The target was a bacterial isochorismatase hydrolase.

Its sequence: MAPELYHLQPRNCALLVVDIQENLMKVIPARDEVARNAALLIKAARALEIPILATTQYAHRIGDFVPEVKAELAGVTILDKLEFGCFNNQAIREAVKTLGTSVDTLIVCGVETHICVYQTVLGALRHDYRVWVPADAVASRAAKNYETGLARLREIGAVVANSEMIIYDWLHKAGTPVFKELLPALK

The starting minibinder: GISEKKRQRYKRRLKKDGEKFEEAVRKHPNIPEEKVHELRELIRRVDRVFEESDSEEEQRRAFREFRFELQDLVDKYGTEEDLYLLQQVD

Here is the predicted structure of the unmutated complex.
């Protein structure tokens, strides 16, 4: 199927932050990059009033978000799950439904690329959301799993991009109040 | 507006998922008749949107509503086999 020609609009997007928990992240080589870029995406989404949902995997046993991400999640809906894919969890599906009728595109970041991110993206696509995945805000413990996961994400129809591409699509042009607000973090 | 190719794709998806829904109903007589009726009515409403609306946004919202309701029904009353069938790509 031919790809659609579009760039992102804030009014149609929501950000889904998947399982960026310290005990998962400490064995992931790209931990700092993912945490930094997820925090950046959250900051941009908040500044643009883009809805955000965050999830944890089995938080009772695995524990809390990495500090960089947790610092940006004040007021954000956080849902715990045992399922790997977010769309296999009924409470999370209910939360996605409440994101608003104009939301048709999910930005999915988090870990691991080939497990929870992959299964979440598949479920989102089956529910007829467009999905973008920032390659610099997802990761896996092993590089081969990350590479295979990204390849599969492209195959099933997600747009694999990076955090800066997503944020600049949202911003559209320089010089706006929101652009100026985010500029120090964008460099 | 929505292209005719996309409209036919949505109709095909709705038909396939509707068949999966009816199979689940046959396999699971414990599904409340009220829920079966509600989902059949939803399918008819979504089909009307595909026929009558030129808005891609409206058609996408209608299909998503159906998918959420179908997933919830299978989660509550179905089996792992039913869930597997829902996960098949058209």

Every structure and change in binding described here was predicted by computation, and none was measured.

The first variant, F68D/D72E, was a far poorer predicted binder than the starting design. In the binder's third helix, F68 had nestled among the target's F87, R93, V96, K97, H127 and Y129, while D72 had formed a salt bridge with target R93. The variant could not be placed reliably on the target. Burying a carboxylate where an aromatic ring had been was the likely problem, although the two mutations were not separated.

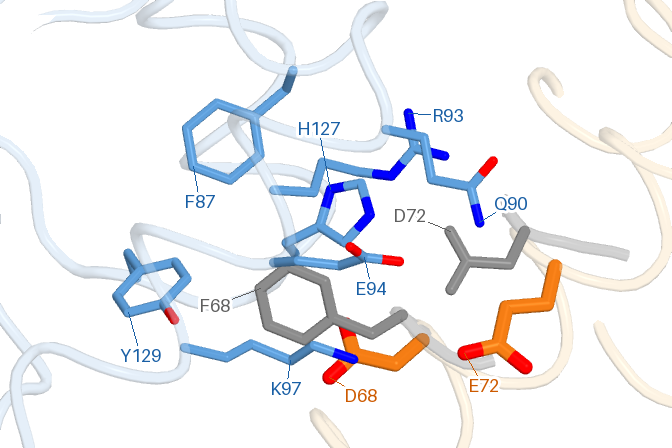
F68D/D72E, with old side chains in gray, new ones in orange, and target residues including F87, R93 and Y129 in blue. These views use one predicted model apiece and draw its polar contacts as dashes; some don't hold up in repeat predictions, and the text doesn't count them.

K20L/R67Y outperformed the start in silico and became the running best. Binder position 20 made no lasting contact either way. R67 had hydrogen-bonded to the backbone of target R126, but had also brought two positive charges together. Tyrosine lay against the target's R126 and H127 and hydrogen-bonded to R126, plausibly fitting the site without that repulsion. Elsewhere, binder E69 gained a salt bridge to target K97, and binder R13 lost one to target D128.

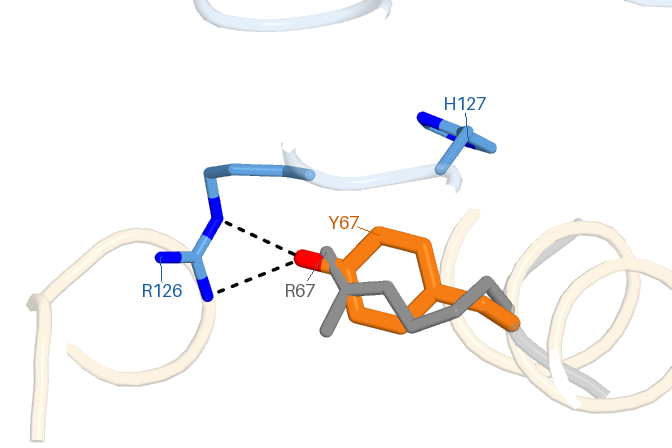
R67Y beside target R126 and H127.

On that background, Y10Q/R64M gave a large predicted loss. Both original binder residues had hydrogen-bonded to target D128, Y10 from the first helix and R64 from the third. R64 had also rested against the target's D104, H127, D128 and Y129. No dependable binding arrangement emerged for the variant, which suggested that the hold around this loop mattered, without showing which mutation had cost more.

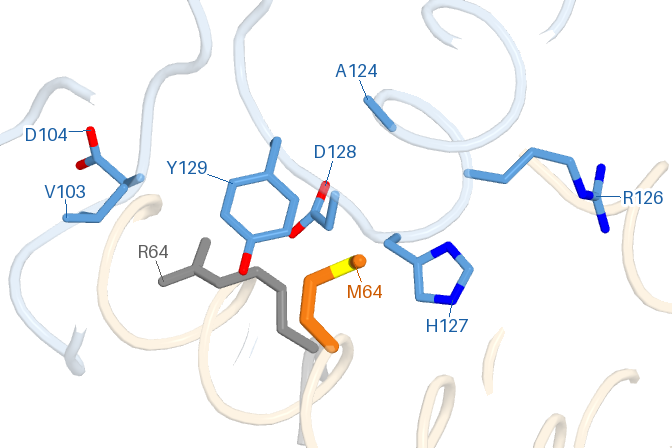
R64M overlaid on the earlier design's pose, near target D104, H127, D128 and Y129.

Next came E56K/Q88A, which was expected to reduce affinity sharply. Reversing the charge at binder position 56 traded a salt bridge with target R130 for one with target E4. Meanwhile, binder position 88 lost its backbone hydrogen bond to target R126, and binder Y10 stopped leaning on target D128. Alanine has the same backbone groups as glutamine, so the missing bond may have reflected a shift in how the fourth helix sat.

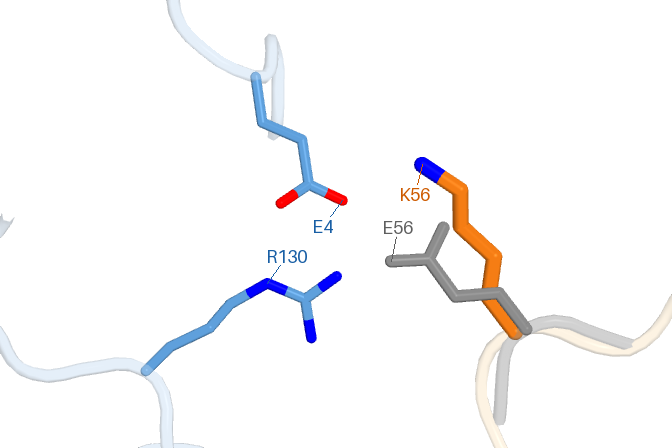
E56K with target E4 and R130.

R9H/L86A was predicted to bind much more weakly than the running best. The new histidine settled against target M1, which arginine had only grazed. However, binder position 86 gave up its backbone hydrogen bond to target R126, and binder Y67 no longer packed against that residue. Contact with the tip of the target chain was apparently a poor exchange for a looser hold on R126.

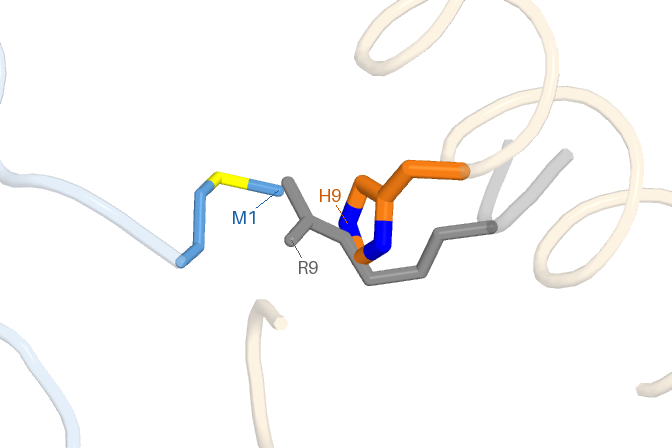
R9H next to target M1.

F68W/D72E underperformed in silico. Tryptophan kept the phenylalanine's neighbors, reached target V96 and added a hydrogen bond to target Y129. The longer acid at binder position 72 switched its salt bridge from target R93 to K97, and binder R61 lost its packing against target T101. Perhaps the larger ring shifted the helix, or perhaps the bridge to R93 was missed. Either way, the added contacts did not amount to a better design.

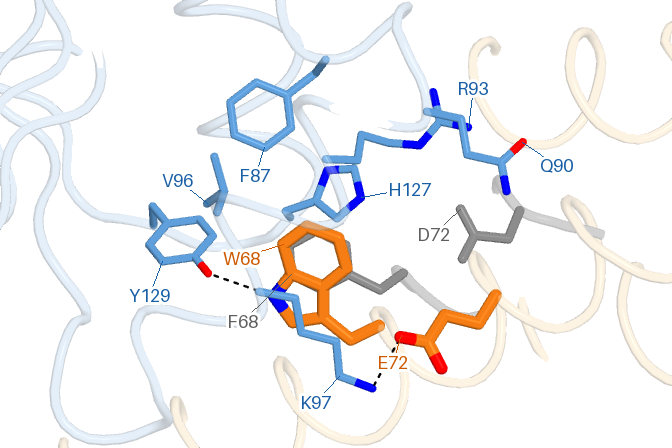
F68W/D72E among target F87, R93, V96, K97 and Y129.

With R64V/F68N, predicted binding fell steeply, and the model found no convincing way to seat the binder. The original residues, a helical turn apart, had both covered target H127 and Y129. Valine lacks arginine's reach and charge, and asparagine offers little of phenylalanine's nonpolar surface, so together they probably hollowed out the middle of the interface.

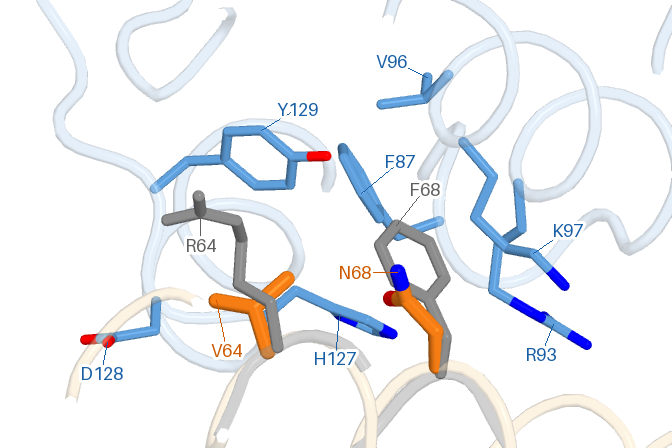
R64V/F68N overlaid on the earlier design's pose, with target F87, H127, D128 and Y129.

Y67R/Q87D was a poorer predicted binder than the running best. Restoring the arginine put a positive charge back beside target R126. It also undid the earlier exchange of salt bridges: binder R13 regained target D128, and binder E69 let go of target K97. This supported a preference for tyrosine at 67, though binder position 87 also lost a hydrogen bond to target N88 and may have shared the blame.

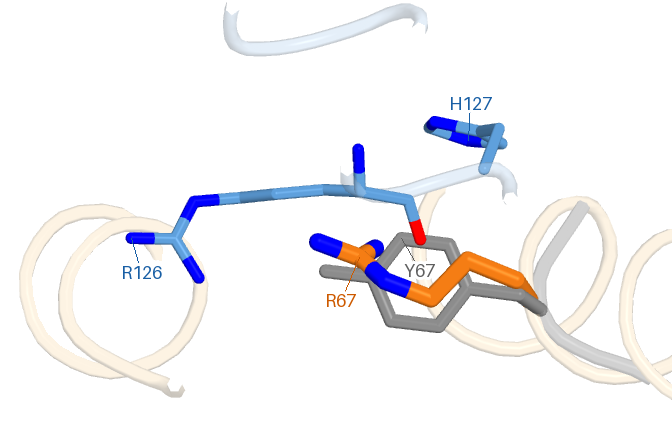
Y67R beside target R126 and H127.

In the first helix, Y10K/R13Q brought a predicted loss. Lysine replaced the tyrosine's packing and hydrogen bond at target D128 with a salt bridge, while glutamine lost the arginine's hydrogen bond to the backbone of target R126. Binder R64 and Y67 also shed some packing. An exposed salt bridge competes with water, and this one may have been worth less than the fit that was sacrificed.

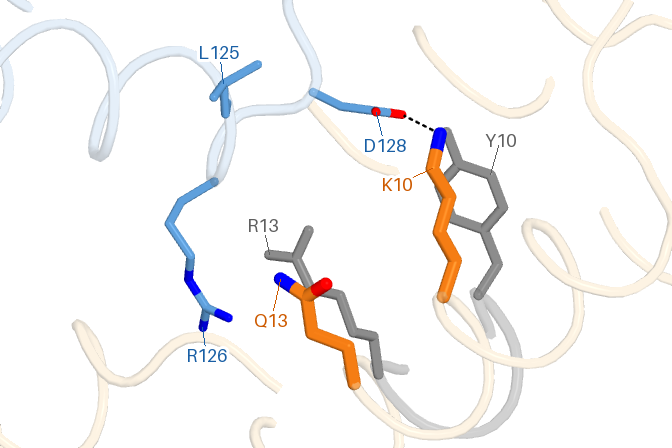
Y10K/R13Q with target L125, R126 and D128.

K5I/D72T underperformed by a wide margin in silico. Binder K5 had merely brushed target M1, and isoleucine found no regular partner. Threonine at 72 touched target Q90 but could not replace the aspartate's salt bridge to target R93. That lost pairing seemed the likelier cause, even though the aspartate had sat near another negative charge, target E94.

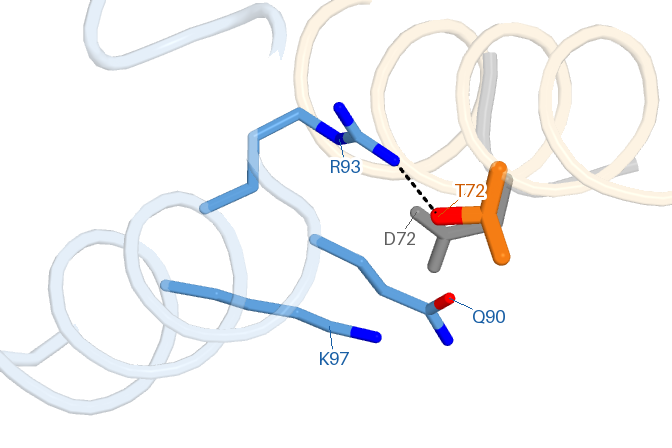
D72T near target Q90, R93 and K97.

D75E/D90N was expected to enhance affinity, and both mutations joined K20L/R67Y in the running best. Glutamate preserved the salt bridge to target R93 with a longer side chain. At the binder's C-terminus, N90 just reached target R126, and its neighbor V89 gained a backbone hydrogen bond to that arginine, although binder R60 lost packing against target R130. A more comfortable bridge or a better-placed tail could have accounted for the improvement.

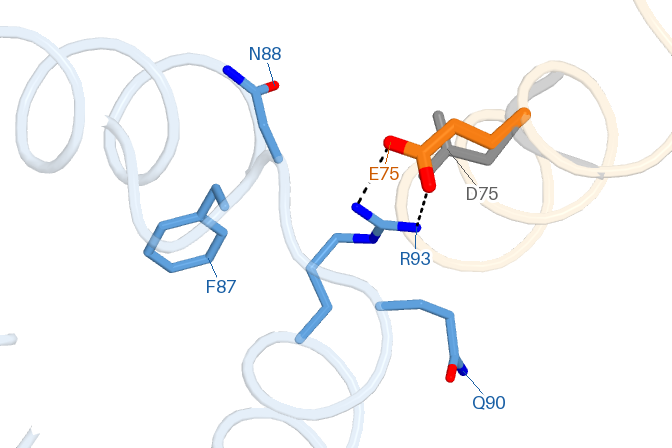
D75E with target F87, N88, Q90 and R93.

Added to that design, D17L/F63Y was predicted to bind more tightly and was carried forward. Binder position 17 had no persistent target contact before or after, and Y63 lay against target D128 as phenylalanine had. Binder R60 recovered its packing against target R130, and binder Q87 closed in on target R126, while binder R13 lost its contacts there. The direct contacts did not explain the gain; a small resettling of the helices was one possibility.

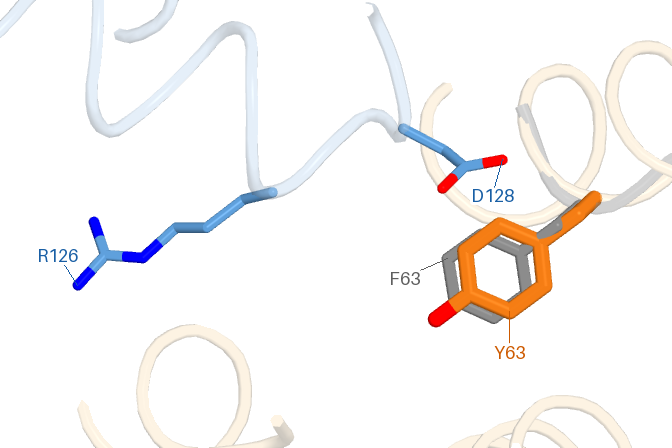
F63Y near target R126 and D128.

K6E/E57A left predicted binding essentially unchanged, so the running best stood. Binder K6 had paired with target E4 while sitting near the positive charge of target R130, and binder E57 had only skimmed the target's R11, T101 and S102. Neither replacement held on to the target. These contacts seemed dispensable, or else the lost attraction was balanced by relief from repulsion.

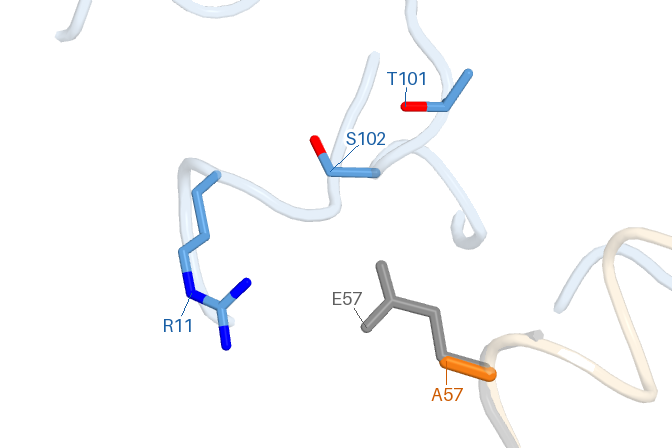
E57A near target R11, T101 and S102.

For Y10K/R60H, the prediction was weaker binding. Lysine again formed a salt bridge with target D128, this time with packing as well. Histidine hydrogen-bonded to and touched the same aspartate, but lacked the arginine's salt bridge to it and its contact with target R130. Binder E56 lost its bridge to R130 too. Supplying the positive charge from another helix apparently did not reproduce the original network.

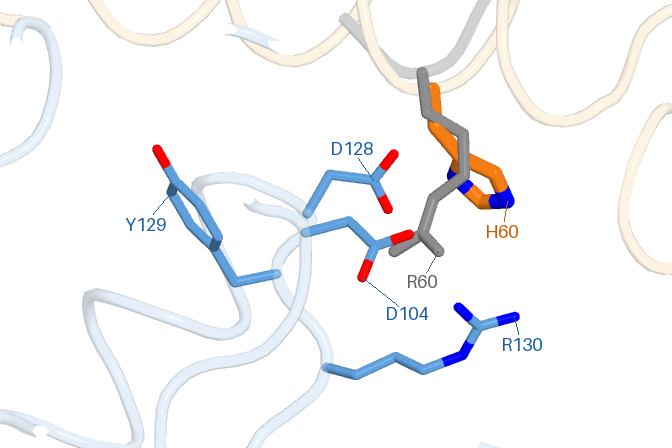
R60H among target D104, D128, Y129 and R130.

Y67A/Q71P produced a large predicted loss, leaving no trustworthy model of the complex. Binder Y67 had covered target R126 and H127, while binder Q71 had packed against target R93 and hydrogen-bonded to the target's H127 and F87 backbone. Alanine removed the ring, and proline removed the side-chain amide. Lacking a backbone NH, proline may also have distorted the main binding helix.

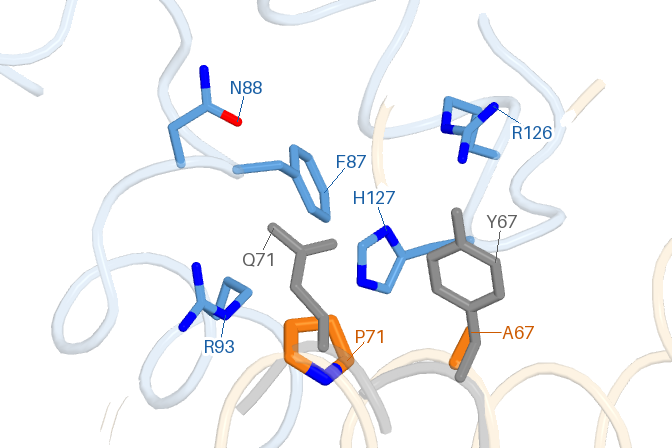
Y67A/Q71P with target F87, N88, R93, R126 and H127.

The best design overall therefore carried D17L/K20L/F63Y/R67Y/D75E/D90N. It was a far better predicted binder than the start, and its interface was modelled with confidence.

Its sequence: GISEKKRQRYKRRLKKLGELFEEAVRKHPNIPEEKVHELRELIRRVDRVFEESDSEEEQRRAYREFYFELQDLVEKYGTEEDLYLLQQVN

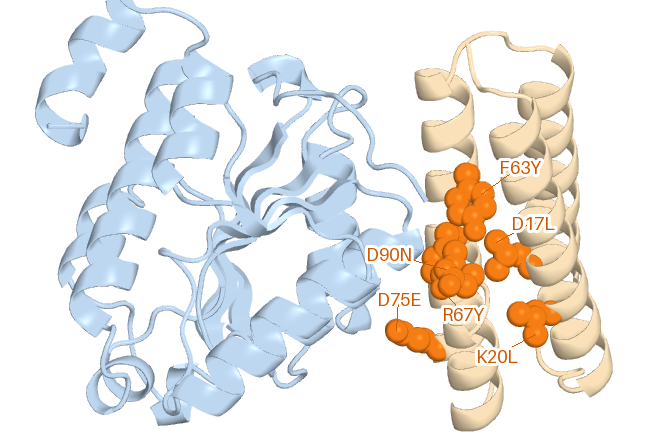
The final complex, with the target in pale blue, the binder in pale orange, and side chains that differ from the start as orange spheres.

So what did this target want from a binder? Because the mutations came in pairs, each preference remained an inference, but the predictions favored an intact third helix laid across the target's R126 to R130 and the neighboring surface around F87, R93 and K97. At the center of that helix, they favored phenylalanine at 68 for broad packing, an uncharged tyrosine at 67 beside target R126, and a hydrogen-bonding glutamine at 71. Around target D128, they favored long, positive arginines at binder positions 60 and 64, supported by tyrosines at 10 and 63.

Toward the edges, the better predicted binders met the target's positive charges with acids: D72 and E75 for target R93, E69 for target K97, and E56 for target R130. They also kept the backbone of the binder's C-terminal stretch within hydrogen-bonding reach of target R126, whereas binder positions 6 and 57 tolerated change. The predictions argued against small polar residues at binder position 68, stripping the arginines from 60 or 64, lysine at 10, and proline in the binding helix. They also argued against giving up an established hold on target R93, R126 or D128 for a new contact elsewhere.